# Antibody variants against 4-carboxymuconolactone decarboxylase

The target is 4-carboxymuconolactone decarboxylase: MENERYLRGLAKLKEVDGHAGEHVINSLSDIAPDFARLLIEFPFGDIYSRPGLDLKSREIAVVAALTALGNATPQLKVHIEGALNVGCTEQEVIEVIMQMAVYAGFPCALNGIFAAKEVFAKRK

The starting antibody Fv, numbered sequentially along each chain: VH: QVQLQQSGPRLVRPSQTLSLTCAISGDSISSTSAVWSWIRQSPSRGLEWLGRTVYDYRWVNEYAVSVKSRITVNPDTSRNQFTLQLNSVTPEDTALYYCARNGYGGDGSGLAYWGQGTLVTVSS VL: QSALTQPASVSGSPGQSITISCTGTSSDIGSSYGITWYQQHPDKAPKVLLRYVSYRASGVSSRFSGSKSGNTASLTISGLQAEDQADYHCSSSASGGTWVFGGGTKLTVL

The two are predicted to dock like this:
């Protein structure tokens, strides 16, 4: 029997994070392959696959959380890409990040905006 | 082993309500790992997903746009079953009706368990 | 709206390979990985063949394979056998919990 968590997680990862997410997984294959498998199974196979919240709403929440953390810019960029992939507009992404100035301060929000600017430019 | 047993009338008059029941054995309808669906099949339209119910802190329903105004799916935890009600039927609702169970998450895992099917004719 | 399009029928001879297409929109197929194929013999409920585009369900022969390119998903059956004569359906589970099916394809083995 195939590992259902893995299959479900891999499909969800491709749908949400696309090439950016696959790049992260592939970058771990030589040094932490079990961690790469867990990154597929738990976030995507278990959490993102729950029926109670759609993917657009989940990625909005993730962009907010990673912006507010302030120290996860590489992962924020992956999830800005993910937000666009699941139907957020660039304006919606910017609005979410600007809102974090209220809760995490202007430095975190500014870093988030510059991360988004980089992602938007790359997609053109 | 999960088994789905259908019951309900096989002839319904136009403008009346079609009502079918799907009894579940081998699993709980309240299982957070299961999604409970109704599907119908006709020679002219093939398979058509109608709607689903899932337990996630509360019962959460989704319905196909084509029938959303006329359909209700009701879980019954005391009898471990779920029902389909389709109001204001017309002869175009004549079809073979199935209940089915999907696995965790509901996305893309496929409908692995099906009821036996109930052919419902809508005719004067 | 977003019905998936399949050919109404396909045929092949024993031993040949055939491919059944399933075409939709970018949201139904192109960006979706929640694509499932079903086999249905007469008077029986559909049975899952492939899930997640290309992953065979337990007990399904390796003669069945799946792929996706652009907005088209494909089921390929190699080494056709008489028992493969059946109806084949594709489905997509789009974001937000809605499901769509193709119109079905009748496979005849000559």
């Amino acid at each position: 029997m195939e590992n259902e968590r893995y299959l479900r997680g891999l499909a969800k990862l491709k749908e949400v994070d696309g090439h950016a997410g696959e790049h992260v997984i592939n970058s771990l294959s030589d040094i932490a392959p079990d961690f790469a498998r867990l990154l597929i199974e738990f976030p995507f196979g278990d959490i993102y696959s729950r029926p109670g919240l759609d993917l657009k709403s989940r990625e909005i929440a993730v962009v907010a959380a990673l912006t507010a953390l302030g120290n996860a810019t590489p992962q924020l960029k992956v999830h800005i890409e993910g937000a666009l992939n699941v139907g957020c507009t660039e304006q919606e992404v910017i609005e979410v990040i600007m809102q974090m100035a209220v809760y995490a301060g202007f430095p975190c929000a500014l870093n988030g905006i510059f991360a988004a600017k980089e992602v938007f430019a790359k997609r053109k | 082993q999960v088994q789905l047993q259908q019951s309900g009338p096989r002839l319904v008059r136009p403008s009346q309500t079609l009502s079918l029941t799907c009894a579940i054995s081998g699993d709980s309808i309240s299982s957070t790992s299961a999604v409970w669906s109704w599907i119908r099949q006709s020679p002219s339209r093939g398979l058509e997903w109608l709607g689903r119910t899932v337990y996630d802190y509360r019962w959460v329903n989704e319905y196909a746009v084509s029938v959303k105004s006329r359909i209700t799916v009701n879980p019954d935890t005391s009898r471990n079953q779920f029902t389909l009600q389709l109001n204001s039927v017309t002869p175009e609702d004549t079809a073979l009706y199935y209940c089915a169970r999907n696995g965790y998450g509901g996305d893309g895992s496929g409908l692995a368990y099906w009821g036996q099917g109930t052919l419902v004719t809508v005719s004067s | 709206q977003s019905a998936l399009t399949q050919p109404a029928s396909v045929s092949g001879s024993p031993g040949q390979s055939i491919t059944i297409s399933c075409t939709g929109t970018s949201s139904d197929i192109g960006s979706s990985y929640g694509i499932t194929w079903y086999q249905q013999h007469p008077d029986k409920a559909p049975k899952v063949l492939l899930r997640y585009v290309s992953y065979r369900a337990s007990g399904v022969s390796s003669r069945f394979s799946g792929s996706k390119s652009g907005n088209t998903a494909s089921l390929t059956i190699s080494g056709l056998q008489a028992e493969d004569q059946a109806d084949y359906h594709c489905s997509s589970s789009a974001s937000g919990g809605t499901w769509v099916f193709g119109g079905g394809t009748k496979l005849t083995v000559l």

All structures here are models, and the effects on binding are computed estimates that no experiment has tested.

## 1. Heavy Y104F / light R51Y

The first mutant combines heavy Y104F, in CDR-H3, with light R51Y, in the framework, and predicted affinity falls far below that of the starting design, our first baseline.

In the baseline, heavy Y104 rests against target R8, D46, S49 and R50 and hydrogen-bonds to the D46 backbone, while light R51 forms a salt bridge with target E4. Phenylalanine lacks the hydroxyl of tyrosine, and tyrosine lacks the charge of arginine. Either loss could matter, but the mutant cannot be placed reliably on the target, and the two effects cannot be separated.

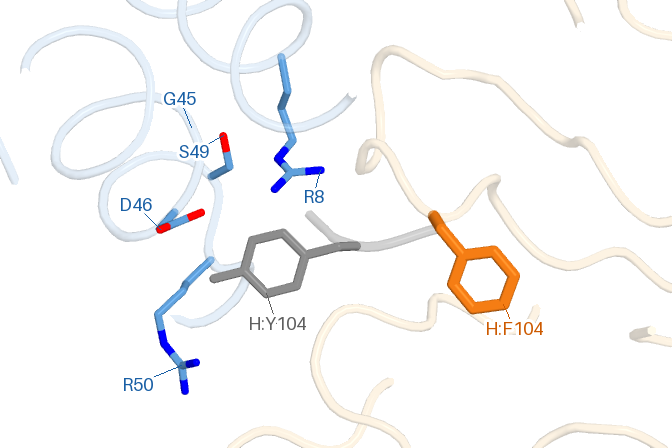
Heavy Y104F is laid onto the baseline pose, with the old side chain in gray, the new one in orange, and target R8, G45, D46, S49 and R50 in blue. Throughout, dashed lines are the polar contacts of just the one model drawn; only those that persist from model to model count as bonds in the text.

## 2. Heavy Y104N

On its own, heavy Y104N is predicted to be deleterious. Asparagine can form hydrogen bonds, but it is much shorter than tyrosine and has no ring to lay against the target. The mutant's pose is uncertain, so lost reach and packing are only a plausible explanation. The baseline keeps its tyrosine.

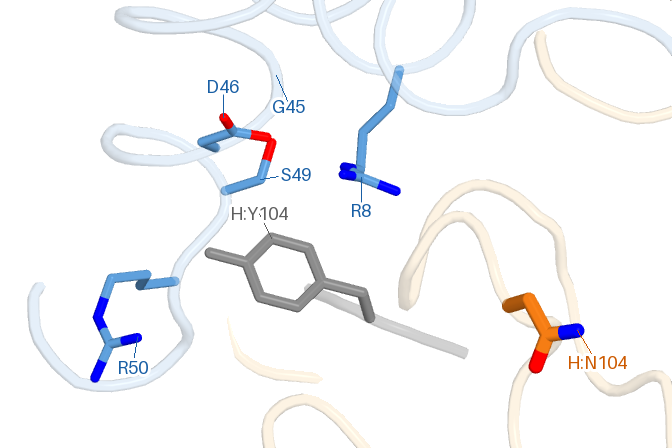
Heavy Y104N is overlaid on the baseline pose beside target R8, G45, D46, S49 and R50.

## 3. Light R51A

The single framework edit light R51A is expected to hurt binding. Alanine has neither the length nor the charge to pair with target E4. No dependable pose emerges, but the result suggests that this salt bridge is useful, even though it comes from outside the CDRs. The arginine stays.

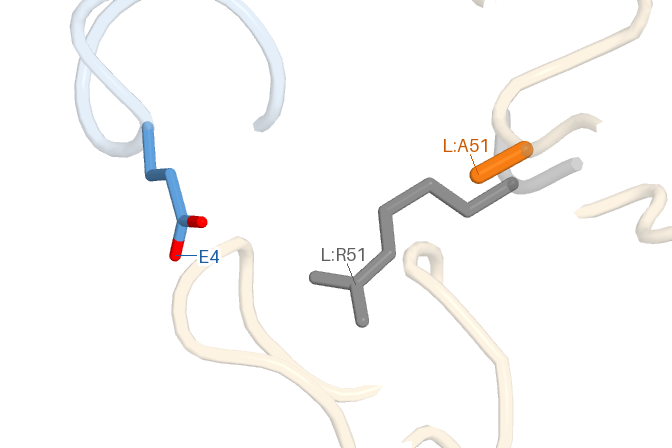
Light R51A is shown with target E4.

## 4. Light S31R/S93R

With light S31R/S93R, in CDR-L1 and CDR-L3 respectively, predicted affinity rises.

Light S31 only grazes target E15, whereas the longer arginine packs against this helix residue and forms a salt bridge with it. Light S93 has no stable contact, and its replacement lies near target K12, a potentially repulsive pairing. Elsewhere, heavy Y104 stops packing against target D46. The new salt bridge is a likely source of the gain, although neither edit is tested alone. Both enter the baseline.

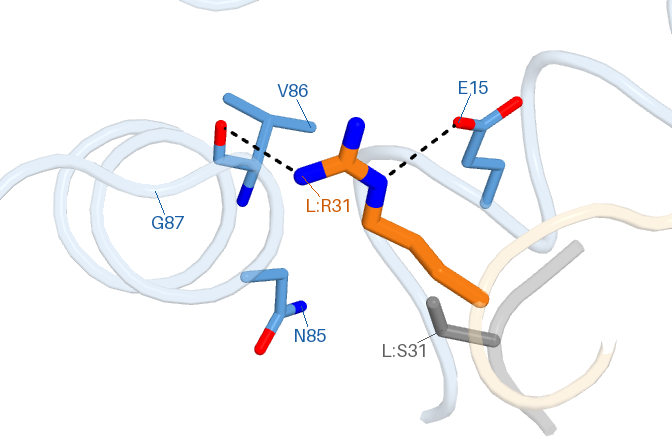
Light S31R is shown with target E15, N85, V86 and G87.

## 5. Light Y52W/Y55V

The CDR-L2 pair light Y52W/Y55V is strongly disfavored by the calculation.

Both tyrosines lie along a target helix: light Y52 covers target L7, R8 and A11 and hydrogen-bonds to E4, and light Y55 leans on target L7. Tryptophan may be too bulky for the first site, and valine too short for the second. Without a trustworthy model of the complex, both ideas remain conjecture. Neither edit is kept.

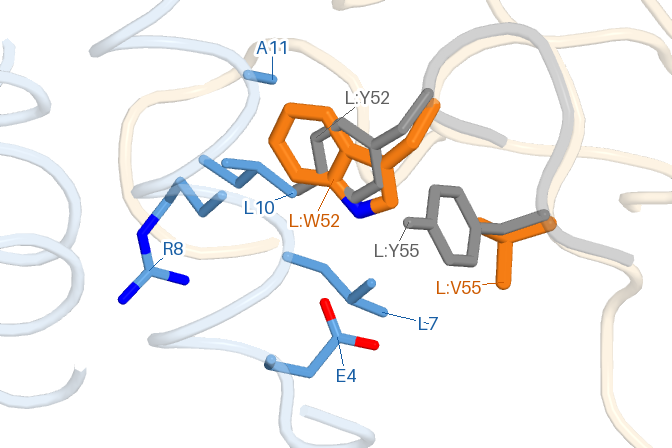
Light Y52W/Y55V appears with target E4, L7, R8, L10 and A11.

## 6. Heavy G105K / light G97N

Heavy G105K, in CDR-H3, and light G97N, in CDR-L3, are together predicted to be beneficial.

Heavy G105 just brushes target R8 and S49, while the lysine packs against R8. Both lysine and arginine are positive, but their long hydrocarbon segments can still touch. Light N97 reaches target D54, where glycine makes no lasting contact. The neighbors adjust too: heavy Y104 gains packing with target E4, light R93 gains a salt bridge with target E15, and light Y52 loses its hydrogen bond to target E4. Added contact surface may explain the gain, which belongs to the pair. This mutant becomes the baseline.

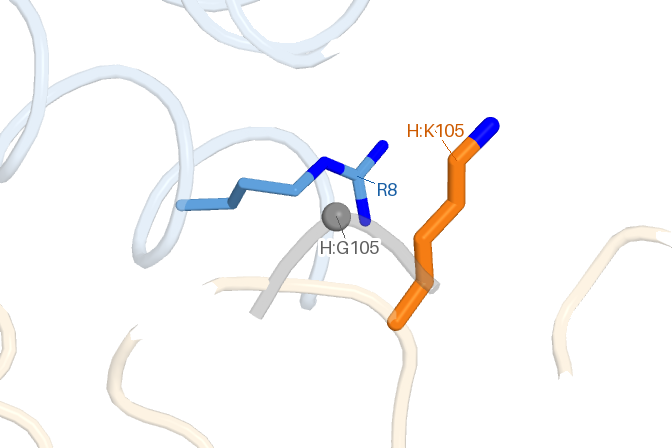
Heavy G105K is shown beside target R8, with the previous binder laid onto the new pose.

## 7. Heavy Y104N/G106N

Predicted affinity falls steeply with heavy Y104N/G106N, both in CDR-H3.

In the current baseline, heavy Y104 sits against target E4, and heavy G106 makes only glancing contact with target R8. The mutant has no reliable pose. Its result agrees with that of heavy Y104N alone, and replacing the glycine may also restrict the shapes the loop can adopt. Both edits are dropped.

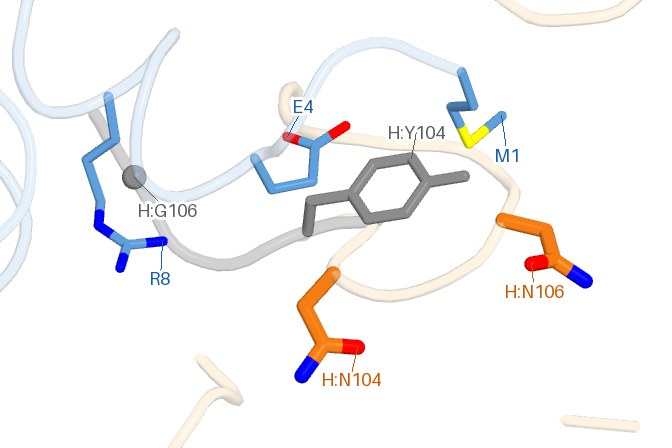
Heavy Y104N/G106N is superimposed on the baseline pose near target M1, E4 and R8.

## 8. Light Y33L

Light Y33L, in CDR-L1, is expected to hurt binding substantially.

The tyrosine packs against target A11 and K14. Leucine keeps both partners and adds target L10, and light R93 gains packing with target E15, so the contacts do not explain the decline. A broad, flat ring may simply fit this helix surface better than a branched side chain. Touching more residues need not mean a better fit, and the baseline retains light Y33.

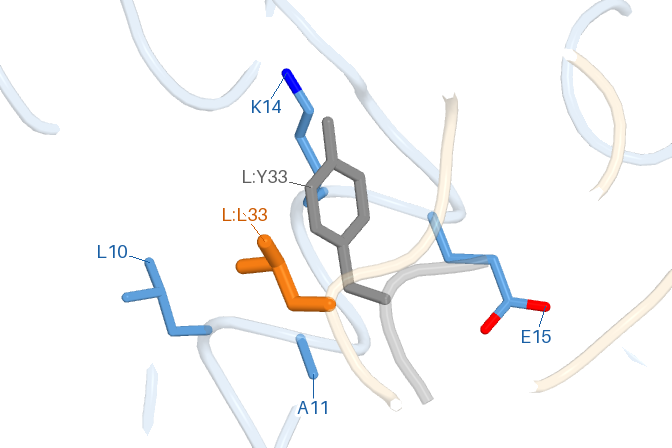
Light Y33L is shown with target L10, A11, K14 and E15.

## 9. Heavy D56L / light N97R

The calculation strongly disfavors heavy D56L, in CDR-H2, combined with light N97R, in CDR-L3.

Both positions face one target loop. Heavy D56 forms a salt bridge with target R50 and touches P51, while light N97 contacts target D54. Leucine gives up the charge needed for that bridge. Arginine might seem a good partner for target D54, but the complex is too uncertain to show whether they pair, or which edit costs more. The baseline is unchanged.

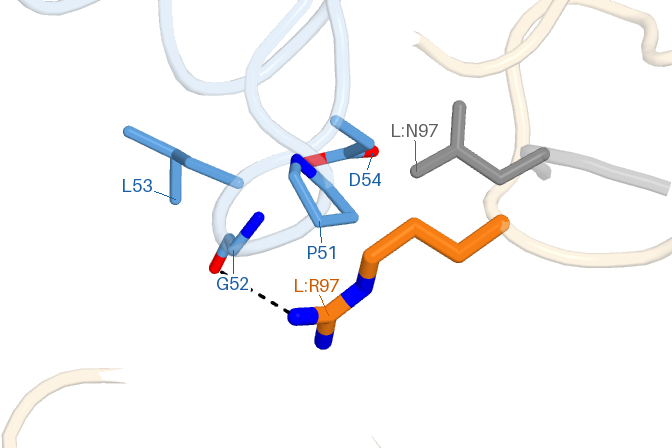
Light N97R appears with target P51, G52, L53 and D54.

## 10. Light G34E

Light G34E, in CDR-L1, is expected to help binding.

The glycine has no persistent contact, whereas glutamate forms a salt bridge with target K12, and neighboring light Y33 gains packing with target E15. There are apparent costs: the new carboxylate sits near the like charge of target E15, and salt bridges disappear between heavy D107 and target K12 and between light R93 and target E15. The new pairing and packing presumably outweigh these losses. The edit joins the baseline.

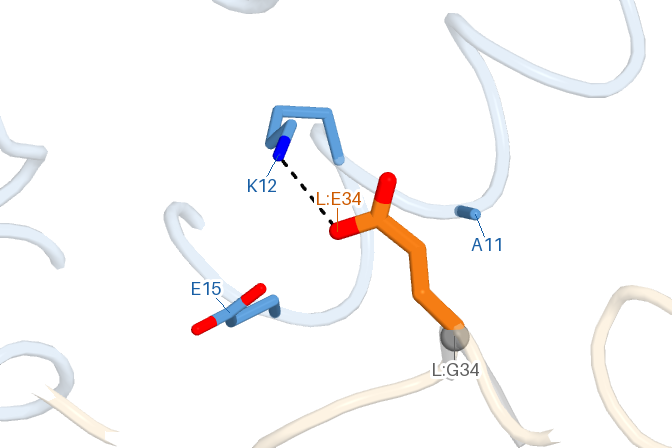
Light G34E is shown with target A11, K12 and E15.

## 11. Heavy D56W

With heavy D56W in CDR-H2, predicted affinity falls sharply.

Tryptophan lies against target R50 and G52 but cannot reproduce the aspartate's salt bridge to R50. Heavy V54 and V60 also both lose their packing with target P51. The large ring thus seems to remove a charge pair and disturb its neighbors' fit at once. The aspartate is retained.

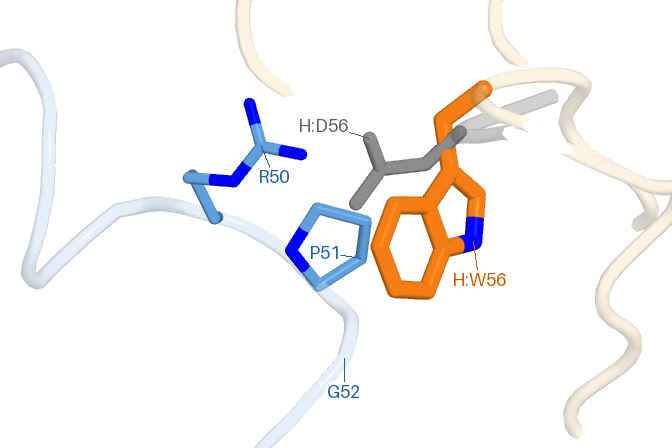
Heavy D56W is shown with target R50, P51 and G52.

## 12. Light S32D

The CDR-L1 edit light S32D is predicted to be highly deleterious.

Serine makes only marginal contact with target E15. Aspartate puts a negative charge beside that glutamate, which already has light E34 nearby. Light R31, which in the baseline also packs against target V86 and hydrogen-bonds to its backbone, loses both interactions. Repulsion probably shifts the loop. Unlike the acid at light position 34, this one finds no positive partner on the target, and it is not kept.

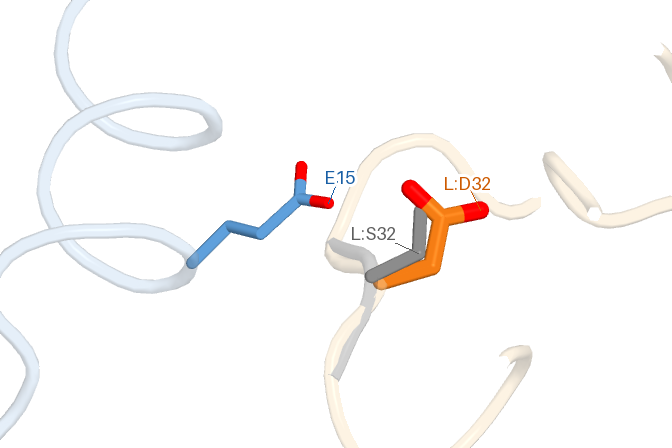
Light S32D appears beside target E15.

## 13. Heavy D56L/Y104F

Heavy D56L/Y104F, spanning CDR-H2 and CDR-H3, is disfavored by the calculation.

Leucine still touches target P51, but the salt bridge to target R50 is gone, and heavy V60 loses contact with target P51. Phenylalanine packs against target E4 as tyrosine does. The visible losses point toward heavy D56L, although a cost from the missing hydroxyl cannot be excluded. The baseline stands.

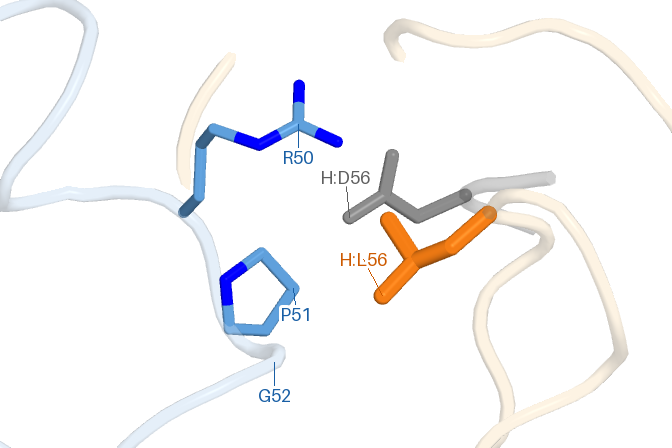
Heavy D56L is shown with target R50, P51 and G52.

## 14. Heavy V54Y/D56L

For heavy V54Y/D56L, both in CDR-H2, predicted affinity falls.

Both new side chains touch target P51, as the old ones do, so the larger tyrosine gains no new partner. The bridge to target R50 again disappears, along with the contact between heavy V60 and target P51 and the backbone hydrogen bond from heavy K105 to target R8. Each mutant lacking heavy D56 fares worse, which supports a role for its charge. Neither edit is carried forward.

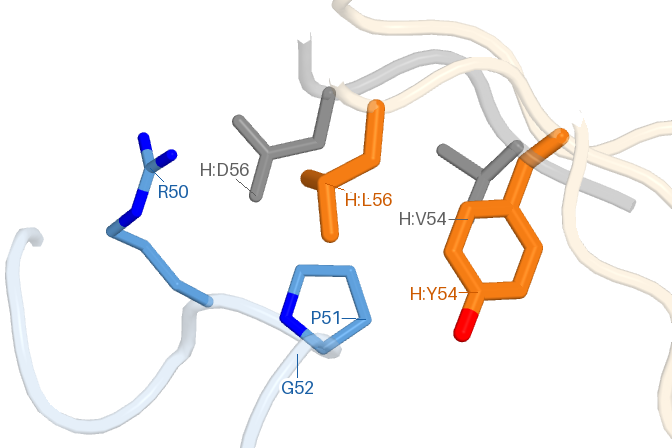
Heavy V54Y/D56L appears with target R50, P51 and G52.

## 15. Heavy R58K

Heavy R58K, in CDR-H2, is predicted to be roughly neutral. Neither side chain makes sustained contact with the target, and the positive charge is conserved, which probably explains why so little changes. The baseline keeps the arginine.

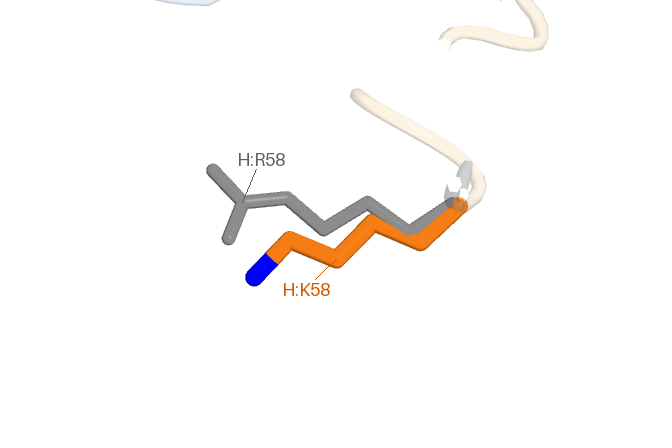
Heavy R58K is shown with no target residue close enough to draw.

## What the predictions favor

The best design overall is mutant 10, which carries heavy G105K and light S31R/G34E/S93R/G97N. Its predicted affinity is far above that of the start, and its interface is modeled with confidence.

Its sequence is: VH: QVQLQQSGPRLVRPSQTLSLTCAISGDSISSTSAVWSWIRQSPSRGLEWLGRTVYDYRWVNEYAVSVKSRITVNPDTSRNQFTLQLNSVTPEDTALYYCARNGYKGDGSGLAYWGQGTLVTVSS VL: QSALTQPASVSGSPGQSITISCTGTSSDIGRSYEITWYQQHPDKAPKVLLRYVSYRASGVSSRFSGSKSGNTASLTISGLQAEDQADYHCSSRASGNTWVFGGGTKLTVL

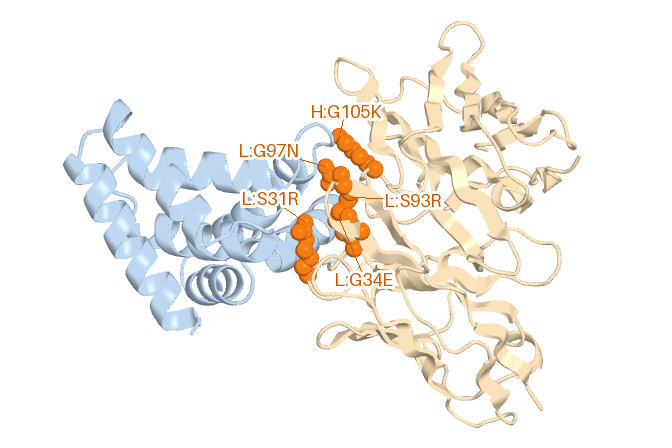
The whole final complex shows the target in pale blue, the binder in pale orange, and side chains that differ from the start as orange spheres.

Along the target helix from E4 to E15, the predictions favor tyrosine rings flanked by complementary charges. Light Y33, Y52 and Y55 and heavy Y104 supply the packing. Light R51 pairs with target E4, light E34 with target K12, and light R31 with target E15 while also reaching target V86. At the target loop from R50 to D54, they favor a small acid at heavy position 56 opposite target R50, with compact hydrophobic side chains at heavy positions 54 and 60 against target P51.

Heavy K105, whose backbone hydrogen-bonds to target R8, is supported only jointly with light N97, whose contact with target D54 does not persist in the final model. Light R31 and R93 are likewise supported as a pair, and the latter remains near the like charge of target K12.

The calculation argues against trading the interface tyrosines for smaller, nonaromatic residues, removing the charge of light R51 or heavy D56, and placing an acid at light position 32. Extra bulk or additional contacts are not expected to help by themselves: the side chain has to suit the local shape and charge without unsettling its neighbors.